An arginine on one of the target's helices stood out at this site: in the starting model, binder glutamates paired with its charge while a tyrosine lay against its side chain. Beside it ran a mostly nonpolar surface of alanine, glycine, valine and phenylalanine. The target was an antibiotic biosynthesis monooxygenase from an unclassified Streptomyces, and the binder was a helical minibinder of 93 residues.

Target sequence: MSDDGTYWSSASWQVTEGKADEFIARWTDFLNWTNETTDGVLSGRLVRDAGDPHHFLSFGSWRDADAIDAWRADPQFAVHFGACRAVCEDVRAASYEVVVSG

Starting binder sequence: SNEFEDFVKELSEEEKEKVIELLEEAIELFDEKGISLEELEEILKEEGLKALGSERGEFLNYVIEGMLYMNPSDKSKEQIIRTLEEVIEMLKQ

Predicted structure:
């Protein structure tokens, strides 16, 4: 499905009721910026929880962990992430390393 | 290069002073008076809108909120304060 990098970014987004379409648009802008300007990103996905239409998970696949760190250190990251966060009740984010692939 | 740099260039010196003051007051409440992170975020949002109006206050809030997630594994009081201090330093340029 996605390009299988060893390192992943992920966030859980609990979107404010009624703002799911706006959130998707803002996350799309975030992905477009990431793809256009960030070294080391391999793919991105935003998925919607089948049981809660206002809950989403996002995933980025990355060449290495330093690429994730550089992405988060860019001031423009803060602009995009903050815009997504602004239409959410809660956001949790982390970096991951793949330990099982199939 | 980045939208925040352009944003800062368009603020008047009076507006920069207002934002620096609200950030310094918010840091004091968070560090010394022990308000929660959620209370800190509410104060920053409200005071930013008062200082800059809805459009520019909203943009400032986006930047602050996003900067809190530059280090998503470190939500210590010290890292949060350092993040707000970084915003202050960017405003002084």
């Amino acid at each position: 499905m996605s390009d299988d990098g060893t390192y992943w970014s992920s966030a859980s987004w609990q979107v404010t009721e009624g703002k799911a379409d706006e959130f998707i648009a803002r996350w799309t802008d975030f992905l477009n910026w990431t793809n256009e300007t960030t070294d080391g990103v391999l793919s991105g996905r935003l998925v919607r929880d089948a049981g809660d239409p206002h809950h989403f998970l996002s995933f980025g696949s990355w060449r290495d962990a330093d690429a994730i760190d550089a992405w988060r250190a860019d001031p423009q990251f803060a602009v995009h992430f903050g815009a997504c966060r602004a239409v959410c009740e809660d956001v949790r984010a982390a970096s991951y390393e793949v330990v099982v692939s199939g | 290069s980045n939208e925040f740099e352009d944003f800062v260039k368009e603020l008047s010196e009076e507006e920069k002073e207002k934002v620096i003051e609200l950030l310094e007051e918010a840091i004091e409440l968070f560090d010394e008076k022990g308000i929660s992170l959620e209370e800190l975020e509410e104060i920053l949002k409200e005071e930013g809108l008062k200082a800059l109006g809805s459009e520019r206050g909203e943009f400032l809030n986006y930047v602050i909120e996003g900067m809190l997630y530059m280090n998503p594994s470190d939500k210590s009081k010290e890292q949060i304060i350092r993040t707000l201090e970084e915003v202050i330093e960017m405003l002084k340029q």

All structures were predicted, and every change in binding was computed from them rather than measured. Each trial was compared with the parent sequence, meaning the best design up to that point.

Trial 1 made the edit Y62->E in the binder's fourth helix, where the tyrosine had hydrogen-bonded to target R26 and rested on G82, A83 and A86. The result was a large predicted gain, and the edit entered the parent sequence. E62 touched only target A86, while binder V63 came to rest on target V79. A negative charge may have suited a surface flanked by arginines, although no steady salt bridge from E62 appeared.

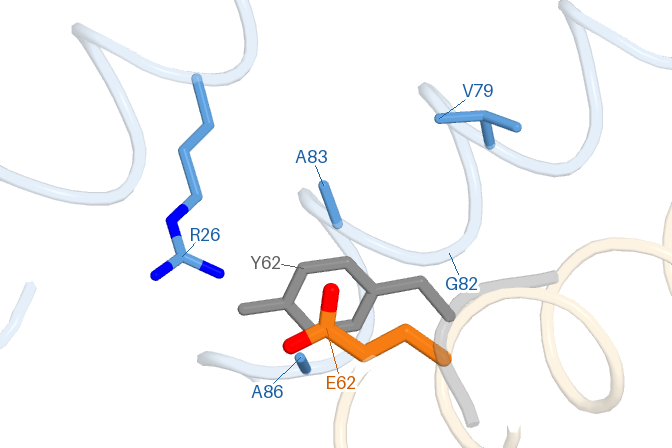
Y62->E near target R26, V79, G82, A83 and A86, with the old side chain gray, the new one orange and target residues blue. Dashes in these pictures mark polar contacts in a single prediction; the description keeps to bonds found in a majority of the models.

In trial 2, S73->G altered a binder loop residue that had no lasting contact with the target. Computed binding went down, so serine stayed. Glycine made no steady contact either. Binder E62 gained a salt bridge to target R26 and M70 reached target A78 and F81, but E41 lost its salt bridge to target R85, and Y69 lost both target F81 and its hydrogen bond to the V91 backbone. A more flexible loop may have unsettled the preceding helix.

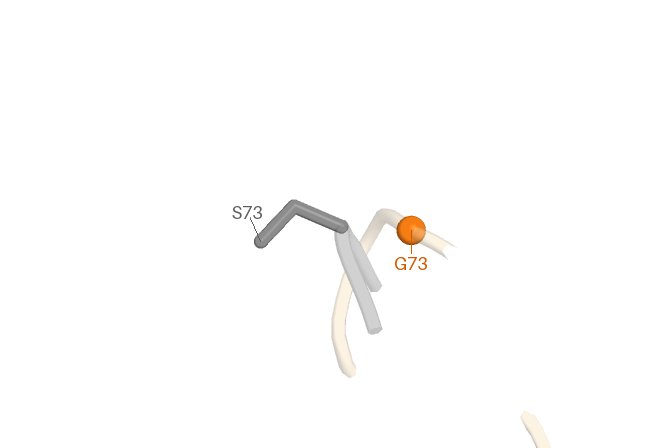
S73->G, with no target residue near enough to draw.

Trial 3 tested M70->K, replacing a fourth-helix methionine that lay against target R72, A73 and F77. The variant was a far poorer predicted binder. Lysine kept only the A73 contact, and binder Y69 no longer packed against target V91. Placing a positive charge beside target R72 was a likely cost.

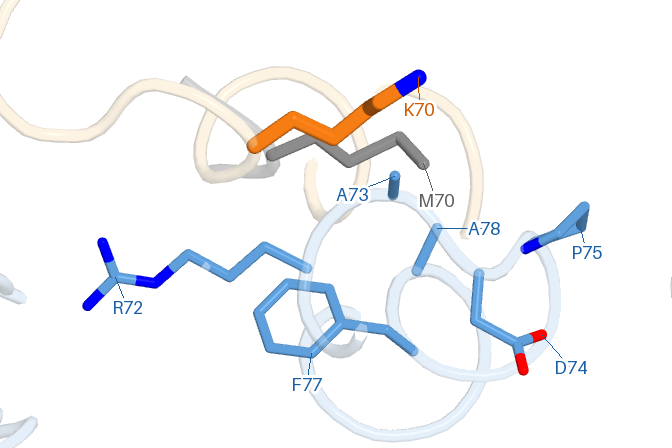
M70->K beside target R72, A73, F77 and A78.

Trial 4 introduced E62->H, where the glutamate had touched target A86. This design was inferior by the score. Histidine covered target G82, A83 and A86, much as tyrosine had, while binder V63 left target V79 and M70 left target A73. Wider coverage by a ring apparently did not make up for the missing charge and the lost packing nearby.

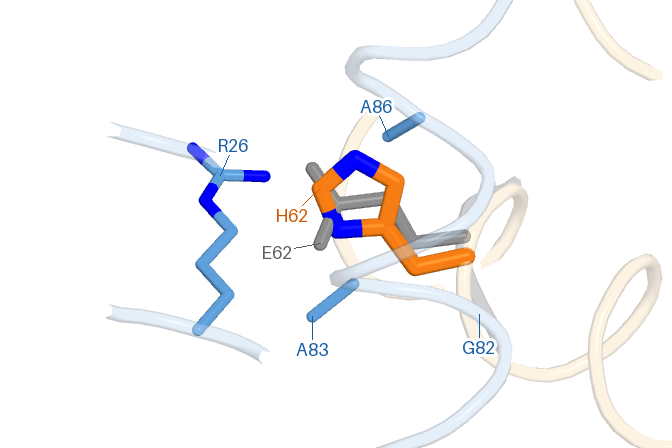
E62->H with target R26, G82, A83 and A86.

The edit in trial 5 was G66->S, at a fourth-helix glycine that only grazed target F77, A78 and G82. A large predicted loss followed, and the binder could not be placed on the target with confidence. Glycine has no side chain and lets helices approach closely, so even serine may have been too bulky here.

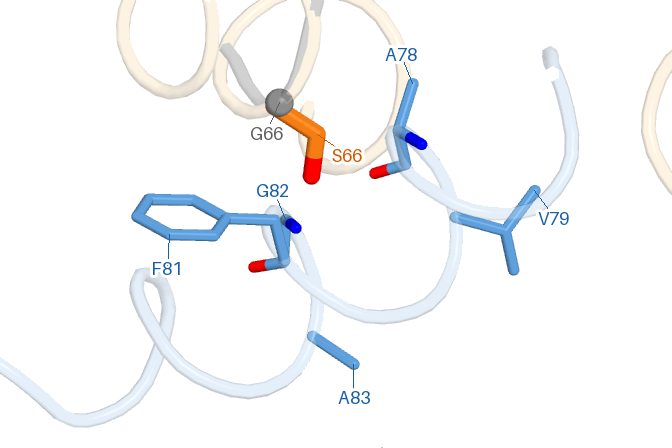
G66->S laid onto the parent's pose, near target A78, V79, F81, G82 and A83.

Trial 6 made P72->Q in the loop after the fourth helix, where the binder's proline rested against target R72 and A93. Computed binding fell steeply. No reliable arrangement of the complex emerged, so new contacts could not be assigned. Proline probably supplied both a compact packing surface and a restrained backbone, which flexible glutamine could not match.

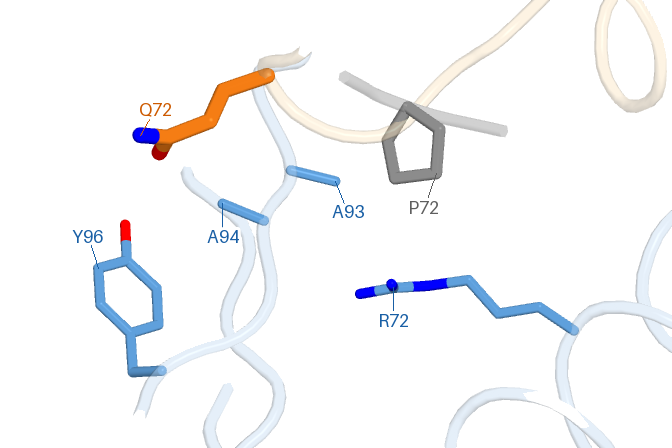
P72->Q overlaid on the parent's pose, with target R72, A93, A94 and Y96.

In trial 7, E62->L exchanged the glutamate next to target A86 for a branched hydrocarbon. The variant was far inferior by the score. Leucine settled on target V79, G82 and A83, while binder V63 lost V79 and Y69 lost target F81 and its hydrogen bond to V91. Leucine may have made its own contacts at the expense of the helix's overall fit, and it offered no charge to the nearby arginines.

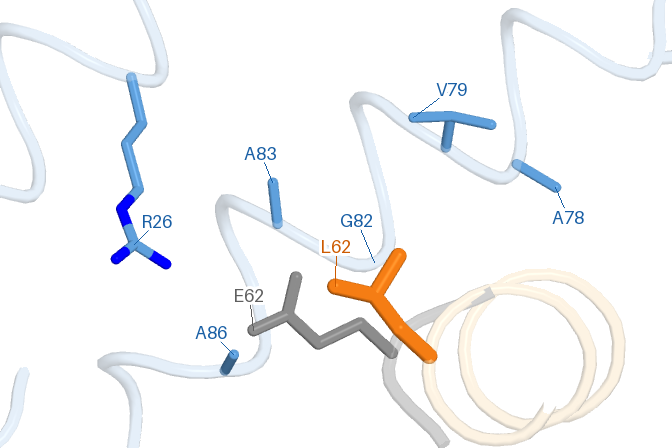
E62->L among target R26, A78, V79, G82, A83 and A86.

Trial 8, M70->A, shortened the side chain that had met target R72, A73 and F77. Predicted binding was essentially unchanged, and the parent sequence kept methionine. Alanine touched only F77, and some contacts from other binder residues to target R85 and F81 disappeared. Since the long side chain seemed dispensable, the earlier result with lysine more likely reflected what was added than what was removed.

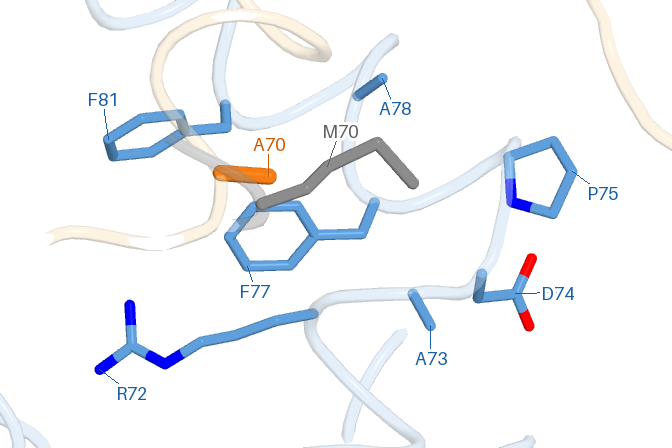
M70->A near target R72, A73, F77, A78 and F81.

Trial 9 moved to the binder's N-terminus with N2->L, where asparagine had leaned on target Q76. It brought a large predicted loss. Leucine only brushed target Q76 and V79, and binder E3 lost its hydrogen bonds to Q76 and its packing on V79. Binder F4 took up similar contacts, which suggested that the start of the chain had slipped into a less favorable alignment.

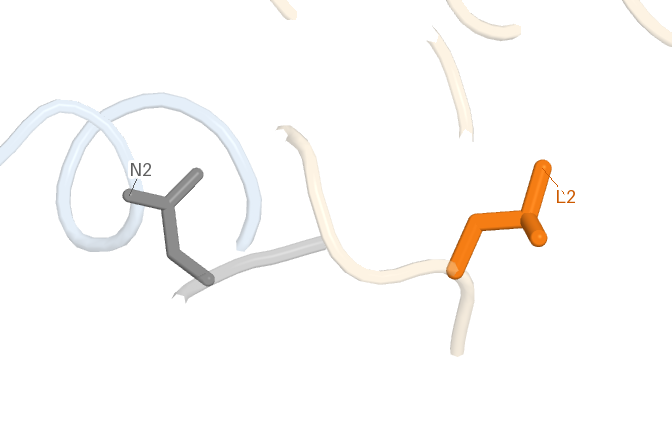
N2->L with the old binder laid onto the new pose and no target residue close enough to show.

Trial 10 placed a long, flexible side chain in the fourth helix with G66->M, where glycine had lightly touched target F77, A78 and G82. This was a much poorer predicted binder, and its position on the target was uncertain. A small polar residue and a larger nonpolar one had now fared alike, pointing to lack of room as the likely cause.

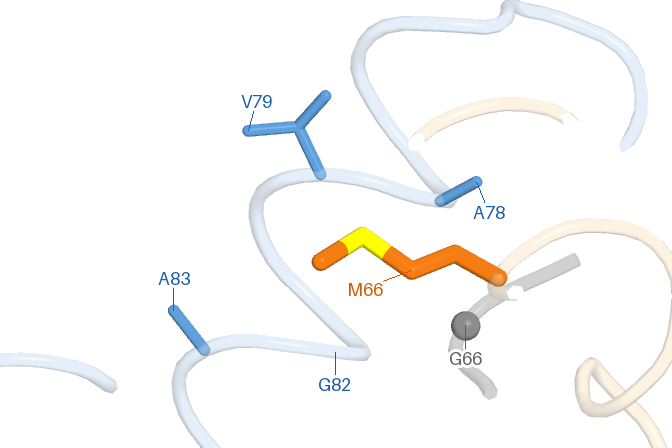
G66->M facing target A78, V79, G82 and A83.

In trial 11, S73->A removed the hydroxyl from the binder's loop serine, which had no steady partner on the target. Computed binding dropped sharply. The alanine also lacked a partner, and although binder M70 gained target F81, Y69 lost its contacts with target F81 and V91. Both alanine and glycine had disturbed Y69, so the hydroxyl may have helped shape the binder locally, though the contacts did not show how.

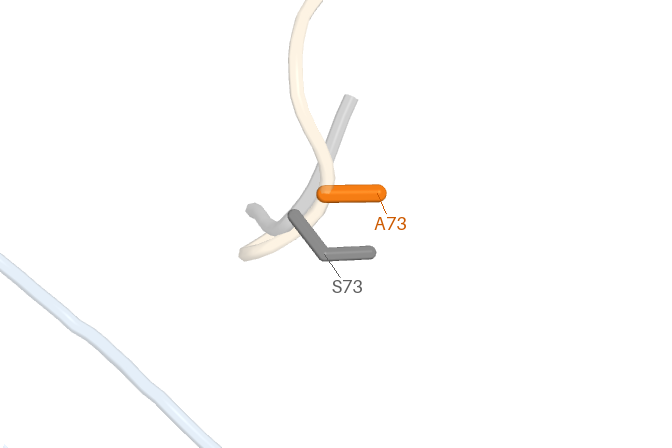
S73->A, with no target residue within drawing distance.

Trial 12 reversed a charge with E62->K, at the position touching target A86. The predicted loss was large. Lysine scarcely reached target A78, and the binder shifted: F59 and V63 left target V79, and E41 lost its salt bridge to target R85. Repulsion from the target's arginines was a plausible cause, consistent with glutamate also outscoring tyrosine, histidine and leucine.

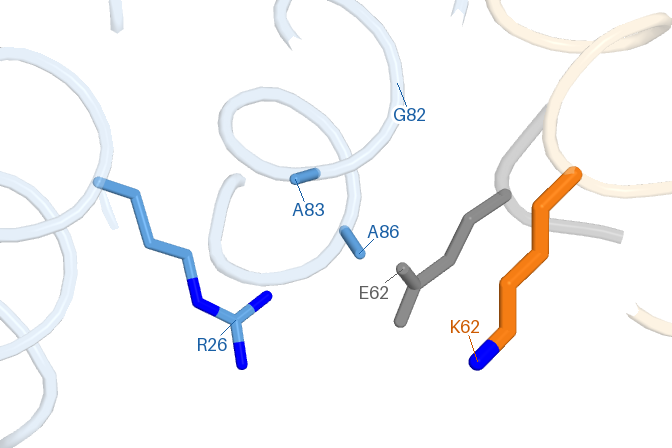
E62->K alongside target R26, G82, A83 and A86.

Trial 13 tested F59->M, at a fourth-helix phenylalanine whose ring lay on target V79. By the score, the variant was greatly inferior to the parent sequence. The model found no dependable binding geometry. The rigid ring may have covered the valine, or braced the binder's own fold, in a way that methionine could not.

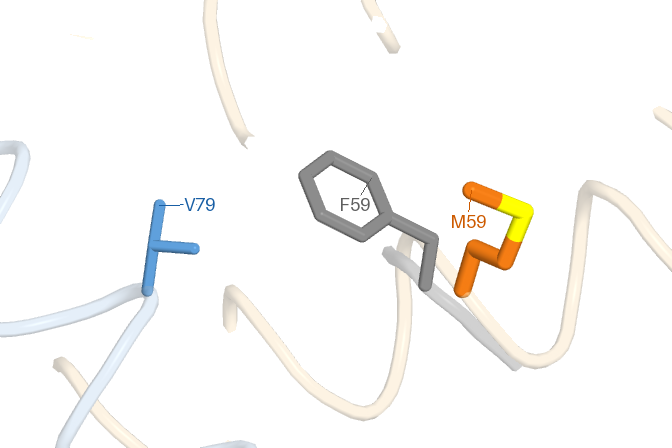
F59->M next to target V79.

Trial 14 made Y69->S. This binder tyrosine had packed against target F81, R85 and V91 and hydrogen-bonded to the V91 backbone. Computed binding went far down, with no trustworthy placement of the binder. Serine retained a hydroxyl but was presumably too short to reach that backbone or fill the space left by the ring.

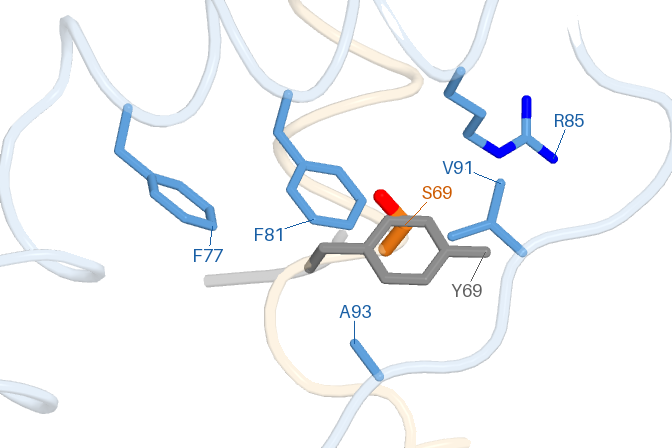
Y69->S superimposed on the parent's pose, with target F77, F81, R85, V91 and A93.

In trial 15, E65->M replaced a fourth-helix glutamate that lay against target R85 and formed a salt bridge with it. The variant was a better predicted binder and became the parent sequence. Methionine kept the packing on R85, and binder M70 gained target A78. Arginine has a hydrocarbon stem as well as a charged tip, and methionine may have suited the stem while binder E41 still paired with the tip.

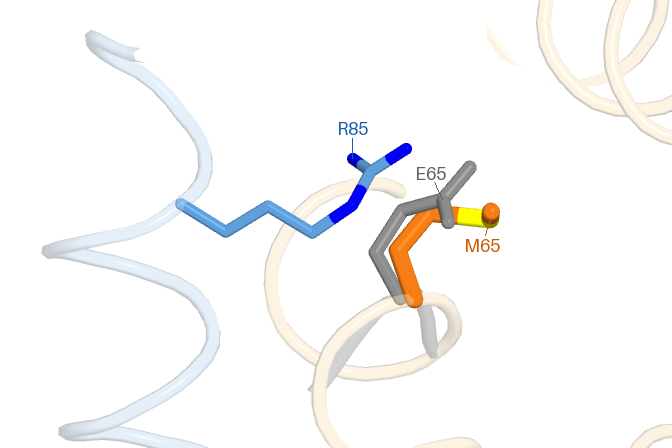
E65->M beside target R85.

Trial 16 applied S73->G to the new parent sequence, in which the serine still made no stable target contact. It produced a large predicted loss and was not kept. Glycine remained without a partner, and binder E62 again gained a salt bridge to target R26. However, binder M67 lost target A78, and Y69 once more lost target F81 and the hydrogen bond to V91. The repeated pattern supported an indirect role for serine in positioning Y69.

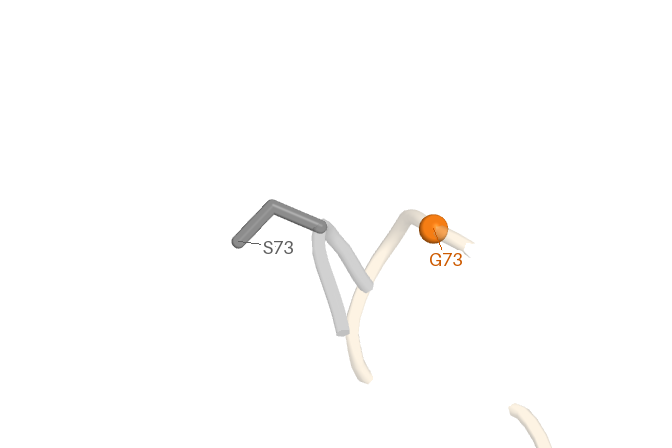
S73->G in the M65 background, with no target residue near enough to appear.

The best design overall carried Y62->E and E65->M, and it was a far better predicted binder than the starting design.

Final binder sequence: SNEFEDFVKELSEEEKEKVIELLEEAIELFDEKGISLEELEEILKEEGLKALGSERGEFLNEVIMGMLYMNPSDKSKEQIIRTLEEVIEMLKQ

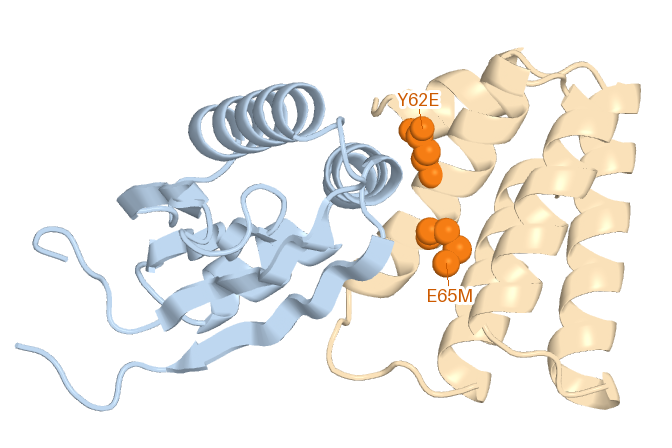
The whole final complex, with the target pale blue, the binder pale orange and the side chains from Y62->E and E65->M as orange spheres.

Against this target, the predictions favored a binder helix fitted closely to the surface from F77 to A86. On that helix they preferred phenylalanine at 59 over target V79, glycine at the apparently tight position 66, and tyrosine at 69 to pack against target F81 and R85 while reaching the V91 backbone. Position 62 did best with an acidic side chain, and position 65 with nonpolar methionine along target R85, whose charge was met by binder E41. Outside the helix, the predictions favored binder N2 and E3 at target Q76, proline at 72 against target R72 and A93, and serine at 73 despite its lack of direct contact.

Binder position 70 accepted either methionine or alanine. The predictions disfavored lysine at 62 or 70, rings or leucine at 62, added bulk at 66, loss of the ring at 59 or 69, leucine at 2, and the substitutions tried in the loop at 72 and 73.